Client: Which surface of the target, an SSCRP protein from Pezizomycotina, does this minibinder cover?

Consultant: A patch of strands and adjoining loops. The binder's second strand pairs with a target strand, and its helix lies alongside. Every structure and binding verdict here is computed, not measured.

Client: The target is: MKYLNILAPALGLMAGVSAIPLEERQAVQTVHLTFHAGPAEYSLALPADGSVHQTNHPDLAINIIDAPDYNAYPQCHFTTASGAVVTLASSISPEGNGQILVGPPTPIVSVSCEGMCVPTYGDCYGHDGQWIGPCCNGYCAADKCRPWKSPY

The starting binder is: QKRIERYYRVYLRHKKTGEEKVFLLTSINVGDKKLTEEQARWVLSYKIPDIENYDMEIELEDKKEVQ

Here is the predicted structure of the unmutated complex.
């Protein structure tokens, strides 16, 4: 009995899976951000569901936030410890990832991100010409999300 | 209850060569105050070391996409 492909455990797993569908992992994206304070850095992973997440790095003045897998510039909100004016600029890293420039450099206290974005090579426009959504890390061209830098 | 984010389109034109660049900027903690040239030059200097050689025009975009 070398090929017990119907191995008895599989039937039990099928029944358990069909009981409660886990659509949350397909509906809510996980955002990965890297916050730079010159040579120092830290990373944060958060769901794109609008929940507020603390960075817990009050001593690092952030000047760049890299966002390789989410449309963070328009879809994330950042808070700072003081009411001082801070300016964000949309940019693209040398590696071809979306990034946010922060000036003057300042500690980031919290982050929230919300909304869908379309992964690279996904459809930004549907078959019928309806807008689906912005690209996570690239631009919409010929109905598909294209990387900022061509891999060719 | 999502807020509509205002963004600025910032135009740069090189004083000598006429080279043009465009950037999207947002300001935090400004209330209703406009983005200033000094604030824009500060953050854009990360990408443009010679930003003093550019003339700047700041345009408030009234079209916003709520994400």
């Amino acid at each position: 009995m070398k090929y017990l492909n119907i191995l008895a455990p599989a039937l039990g797993l099928m029944a358990g899976v069909s009981a409660i569908p886990l659509e949350e992992r397909q509906a809510v994206q996980t955002v990965h951000l890297t916050f730079h304070a010159g040579p120092a850095e830290y990373s944060l992973a958060l769901p794109a569901d609008g929940s507020v997440h603390q960075t817990n790095h009050p001593d690092l003045a952030i000047n760049i936030i890299d966002a390789p897998d989410y449309n963070a510039y328009p879809q994330c909100h950042f808070t700072t410890a003081s009411g001082a004016v801070v300016t964000l600029a949309s940019s693209i890293s040398p590696e071809g990832n979306g990034q946010i420039l922060v000036g003057p450099p300042t500690p980031i206290v919290s982050v929230s991100c919300e909304g869908m974005c379309v992964p690279t090579y996904g459809d930004c426009y549907g078959h019928d010409g309806q807008w689906i959504g912005p690209c996570c890390n690239g631009y919409c061209a010929a109905d598909k999300c294209r990387p900022w830098k061509s891999p060719y | 209850q999502k807020r509509i984010e205002r963004y600025y389109r910032v135009y740069l034109r090189h004083k000598k060569t006429g080279e043009e660049k465009v950037f999207l900027l947002t300001s935090i903690n400004v209330g209703d105050k406009k983005l200033t040239e000094e604030q824009a030059r500060w953050v854009l200097s990360y990408k443009i070391p010679d930003i003093e050689n550019y003339d700047m025009e700041i345009e408030l975009e009234d079209k916003k996409e709520v994400q």

What happens to binding with the binder mutations Asn29His + Gln67Glu? Asn29, on the second strand, hydrogen-bonds to target Thr80 and Ala84 and touches Gly83. Terminal Gln67 has no steady contact.

Consultant: It likely drops sharply. His29 trades those contacts for target Val85, and binder Ile28 and Val30 lose packing. Position 29 is the likelier cause, though it isn't isolated.

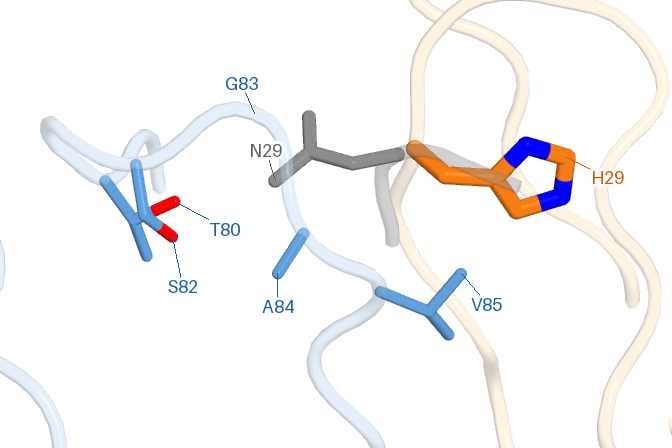
Asn29His near target Thr80, Gly83 and Val85, with the old side chain gray, the new one orange and target residues blue. In every panel, a dashed line is a polar contact in that particular model; only those that persist from model to model count as bonds in the text.

Client: Does Tyr46Asn + Lys47Tyr improve on the current lead? In the helix, Tyr46 contacts target Asn63, Leu101 and Val102, while Lys47 hydrogen-bonds to Ile92 and Gln99 and touches Leu101.

Consultant: No, predicted binding declines greatly, and no reliable complex emerges. Replacing both residues may unmoor the helix.

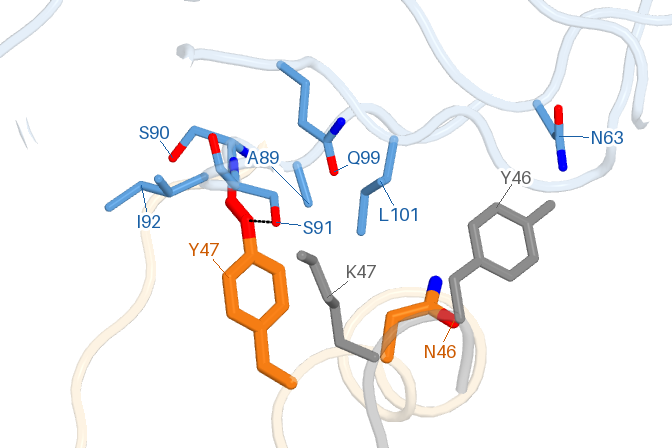
Tyr46Asn + Lys47Tyr near target Asn63, Ile92, Gln99 and Leu101.

Client: Thr26Phe: keep or toss? Thr26, on the second strand, pairs with target Leu88, rests against Tyr73 and hydrogen-bonds to it through both backbone and side chain.

Consultant: Toss; modelled binding is far worse. Phenylalanine touches both residues but loses the Tyr73 hydrogen bonds, which extra bulk apparently cannot replace.

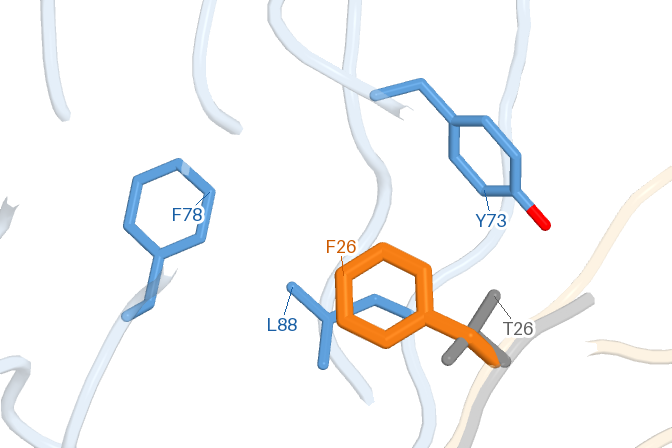
Thr26Phe near target Tyr73, Phe78 and Leu88.

Client: Is Gln39Asn + Tyr46Pro a stronger or weaker candidate? In the helix, Gln39 grazes target Val85 and Thr87, and Tyr46 contacts Asn63, Leu101 and Val102.

Consultant: Weaker, by prediction. Pro46 retains only target Leu101, Asn39 skims Thr87, and strand pairing at Ser90 disappears. Proline may distort the helix, though either mutation could contribute.

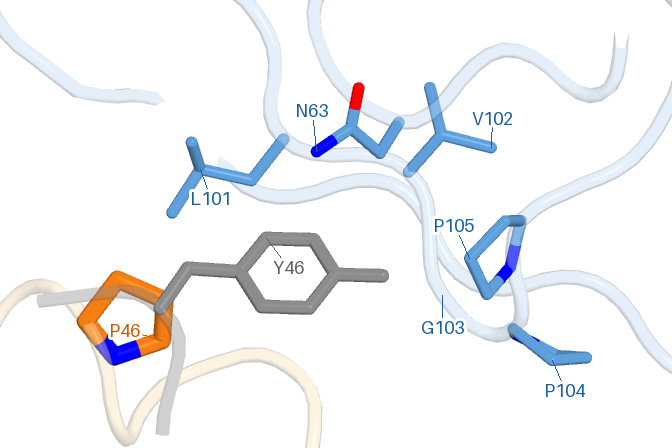
Tyr46Pro near target Asn63, Leu101 and Val102.

Client: Does Lys63Glu leave binding intact? Binder Lys63, on the third strand, has no lasting target contact.

Consultant: Yes, and it is predicted to improve it, so this becomes the current lead. Glu63 makes no steady contact either, leaving the gain unexplained.

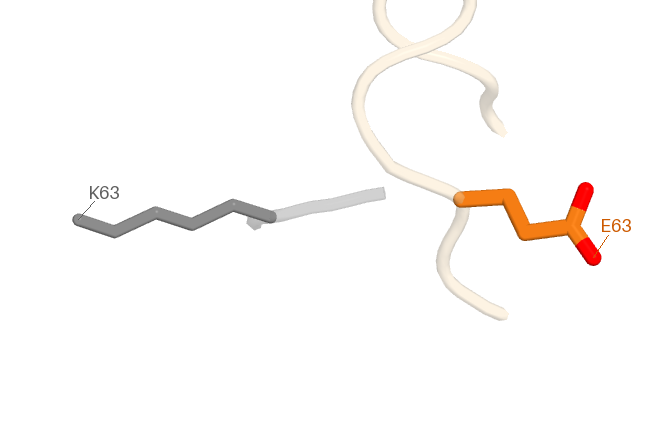
Lys63Glu, with the old binder laid onto the new pose and no target residue close enough to draw.

Client: Is the interaction likely to be reinforced by Arg3Tyr? Arg3, on the first strand, just brushes target Thr79.

Consultant: No, likely undermined. Tyrosine leans on Thr79 and hydrogen-bonds to the target backbone at Thr80 and Ser82, but binder Ile28, Asn29 and Val30 each lose a contact. The ring may displace that segment.

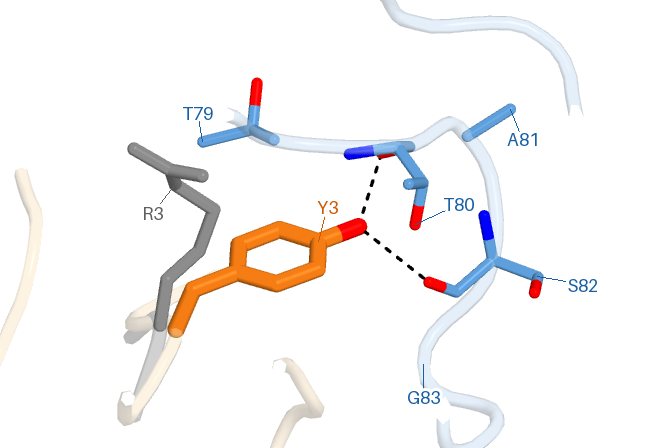
Arg3Tyr near target Thr79, Thr80 and Ser82, with the old binder laid onto the new pose.

Client: What happens with Thr26Asp, replacing the threonine bonded to target Tyr73 and Leu88?

Consultant: Binding likely falls steeply, and the binder cannot be placed with confidence. A charge probably sits poorly between those aromatic and aliphatic side chains.

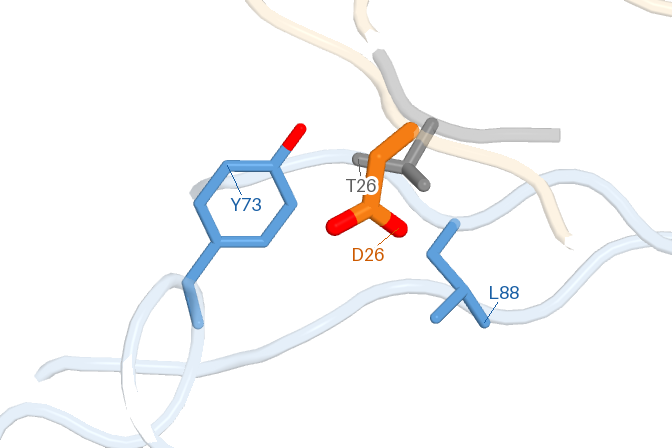
Thr26Asp laid onto the earlier design's pose, near target Tyr73 and Leu88.

Client: Does Ser27His + Tyr46Gln improve on the current lead? Ser27, on the second strand, lightly touches target Val85, Val86 and Thr87. Tyr46 lies against Asn63, Leu101 and Val102, hydrogen-bonding to the last.

Consultant: Yes, predicted binding improves greatly, and both mutations join the current lead. His27 hydrogen-bonds to target Thr87 and the Val86 backbone. Gln46 keeps the Val102 backbone bond and adds one to Asn63. Binder Arg3 gains a bond to target Ala84, while Asn29 loses its bond to Thr80. Better polar matching probably helps, but neither mutation earns sole credit.

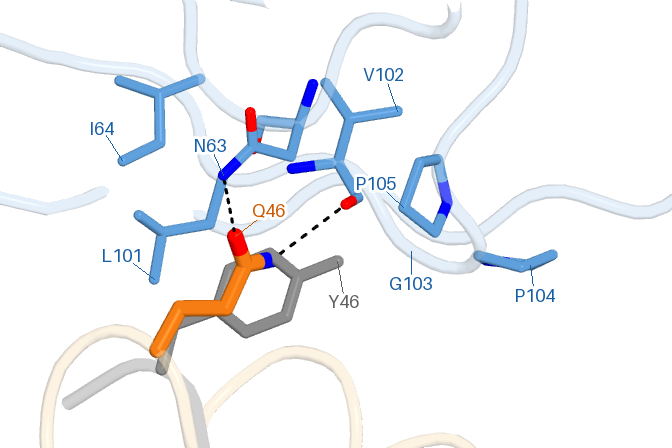
Tyr46Gln near target Asn63, Leu101 and Val102.

Client: Thr26Val: keep or toss? Thr26 still hydrogen-bonds to target Tyr73 and Leu88.

Consultant: Toss; computed binding worsens greatly. Valine preserves the backbone bonds and packs against both residues, but the side-chain bond to Tyr73 goes, as do the bonds from binder Arg3 to Ala84 and His27 to Thr87. Since valine nearly matches threonine's shape, the hydroxyl appears important.

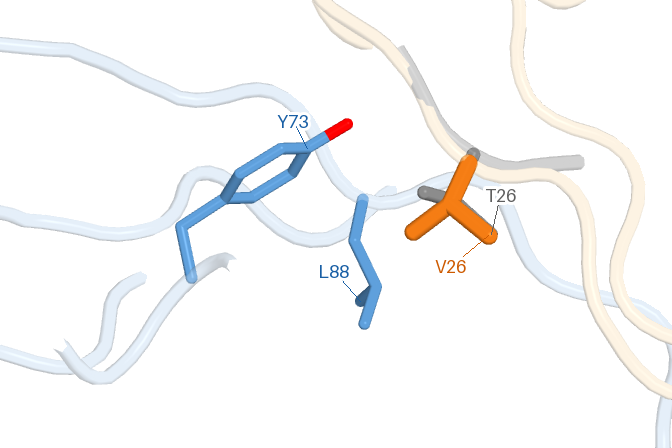
Thr26Val near target Tyr73 and Leu88.

Client: Would Leu25Arg be stronger or weaker? Leu25, on the second strand, covers target Thr87 and Ala89, and its backbone bonds to Tyr73.

Consultant: Far weaker, the prediction suggests, with no dependable bound arrangement. A long, charged side chain probably doesn't suit this compact patch.

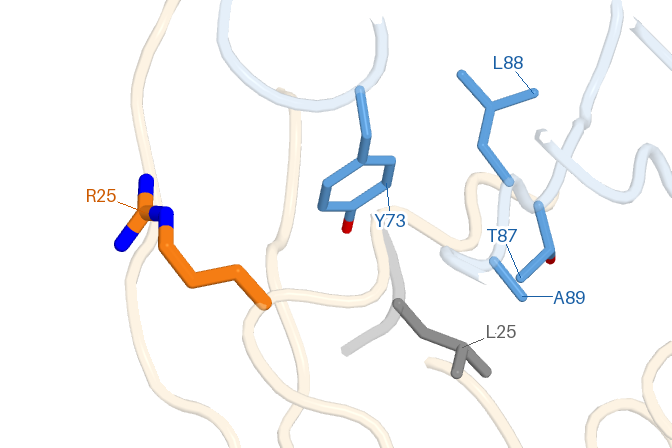
Leu25Arg laid onto the earlier design's pose, near target Tyr73, Thr87 and Ala89.

Client: Does Trp42Leu leave binding intact? Trp42, in the helix, rests on target Gly103 and Pro105.

Consultant: Yes, predicted binding is essentially untouched, and the current lead keeps tryptophan. Leucine meets target Pro104 instead, so a smaller nonpolar group may suffice.

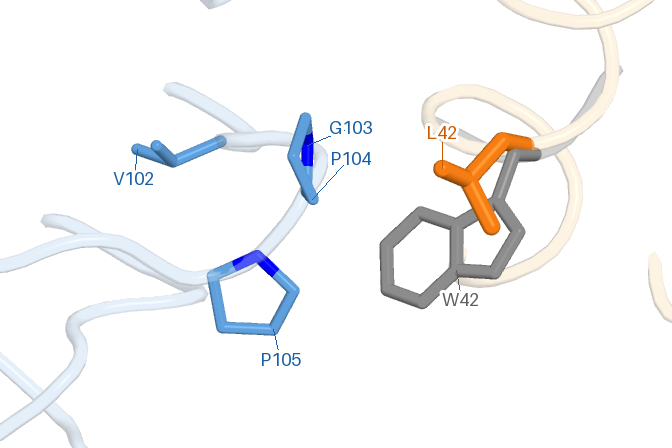
Trp42Leu near target Gly103, Pro104 and Pro105.

Client: Would Asn29Tyr + Gln46Ile reinforce the interaction? Asn29 now touches target Val85, and Gln46 bonds to Asn63 and Val102.

Consultant: No, it is likely badly undermined, and the binder's placement is uncertain. Isoleucine cannot make glutamine's side-chain hydrogen bonds, and tyrosine may crowd its site.

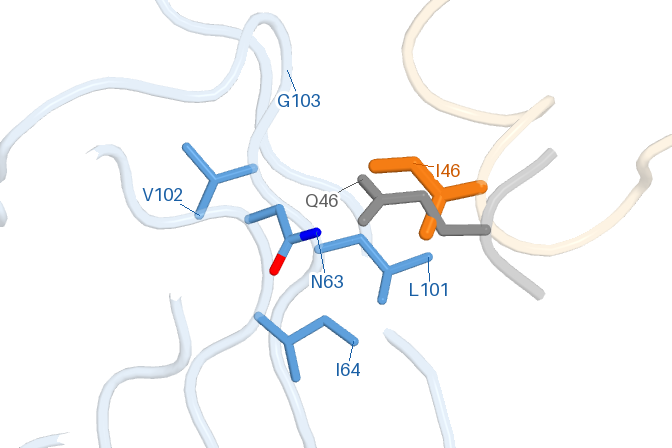
Gln46Ile near target Asn63 and Val102.

Client: What happens with Thr26Tyr + Gln39Ser? Thr26 engages target Tyr73 and Leu88, while Gln39 only skims Val85 and Thr87.

Consultant: Binding likely plunges, with no convincing complex. That fits the other replacements of Thr26, although Ser39 may contribute.

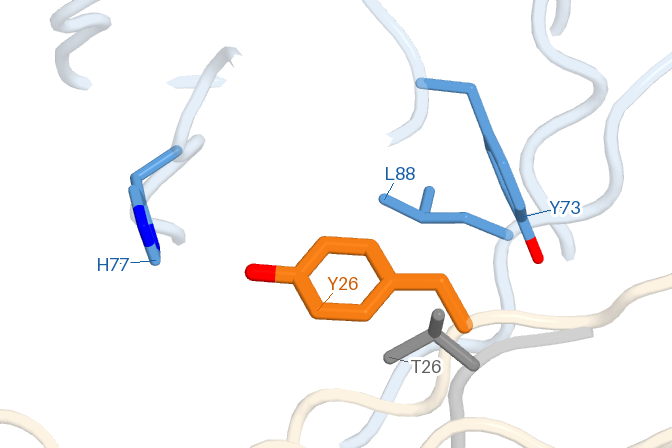
Thr26Tyr near target Tyr73, His77 and Leu88.

Client: Does Leu25Ala + His27Val bind better than the current lead? Leu25 covers target Thr87 and Ala89, and His27 bonds to Val86 and Thr87.

Consultant: No, expected binding declines sharply. Ala25 no longer reaches target Thr87, and Val27 makes only glancing contacts. Lost packing and lost hydrogen bonds could both matter.

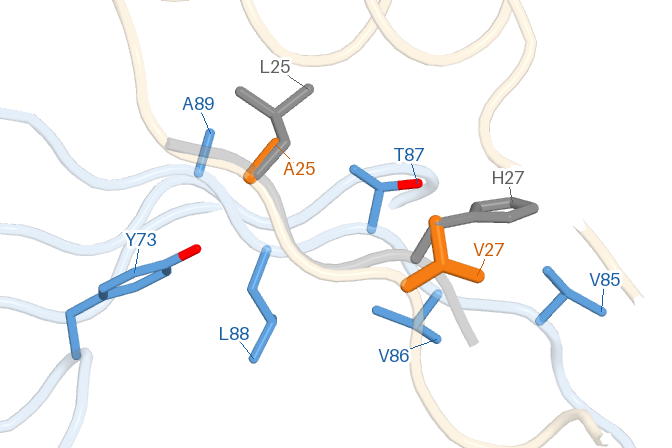
Leu25Ala + His27Val near target Val86, Thr87 and Ala89.

Client: Leu24Met + Gln46Phe: keep or toss? Leu24, on the second strand, contacts target Tyr73 and pairs with Ser90. Gln46 bonds to Asn63 and Val102.

Consultant: Toss; predicted binding is far worse, without a trustworthy structure. Phenylalanine lacks the polar tip that tyrosine and glutamine offer target Val102, a plausible cause, though methionine may share the blame.

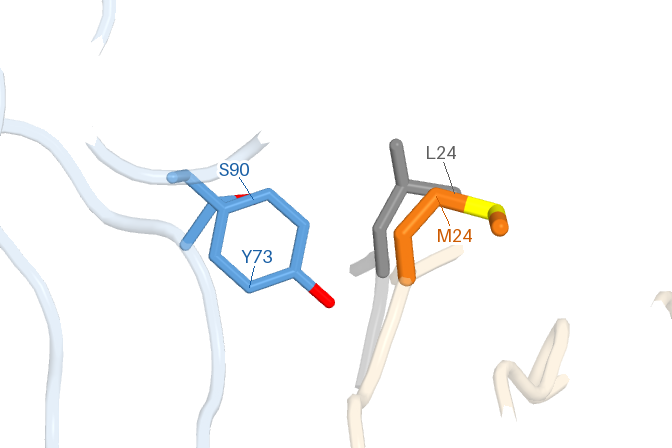
Leu24Met near target Tyr73 and Ser90.

Client: Is Leu24Ser + Leu44Ile a stronger or weaker candidate? Leu24 meets target Tyr73 and Ser90, and Leu44, in the helix, grazes Ala89 and Leu101.

Consultant: Much weaker, as modelled. Ser24 keeps leucine's contacts, Ile44 has no steady ones, and the bonds from binder Arg3 to Ala84 and His27 to Thr87 vanish. A subtle shift is possible, but the local contacts don't explain so large a loss.

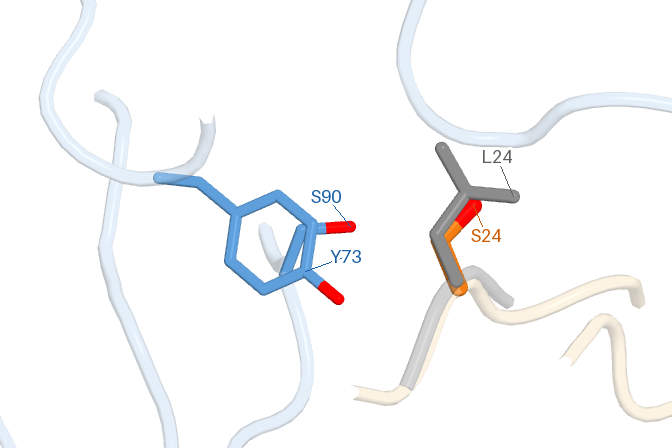
Leu24Ser near target Tyr73 and Ser90.

Client: Which candidate comes out best overall?

Consultant: Ser27His + Tyr46Gln + Lys63Glu, predicted to bind far better than the start: QKRIERYYRVYLRHKKTGEEKVFLLTHINVGDKKLTEEQARWVLSQKIPDIENYDMEIELEDEKEVQ

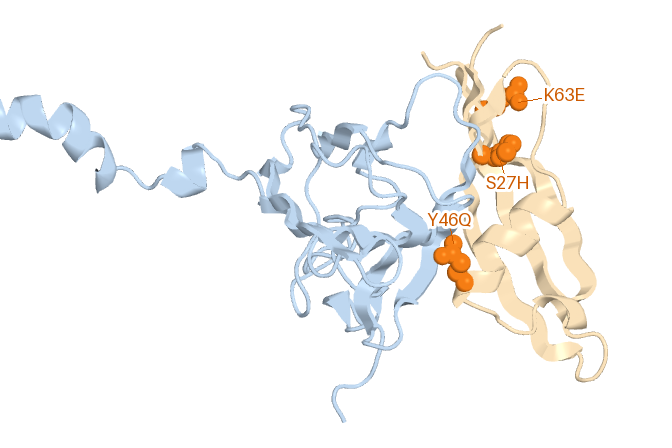
The final complex, with the target pale blue, the binder pale orange and side chains that differ from the start as orange spheres.

Client: What does this target want from a binder?

Consultant: The predictions favor a strand whose positions 24, 26 and 28 pair with target Ser90, Leu88 and Val86. Along it, they prefer Thr26 offering a hydroxyl to target Tyr73, Leu25 covering Thr87 and Ala89, and a hydrogen-bonding His27.

On the helix, they favor nonpolar packing from Val43 and either tryptophan or leucine at 42, with Lys47 reaching target Ile92 and Gln46 bridging Asn63 and Val102. His27 and Gln46 are supported only as a pair, and binder Glu63 helps for no evident reason.

They argue against bulk, charge or a missing hydroxyl at 26, arginine at 25 and tyrosine at 3. Short or nonpolar residues at 46 also fare poorly, though always alongside another mutation.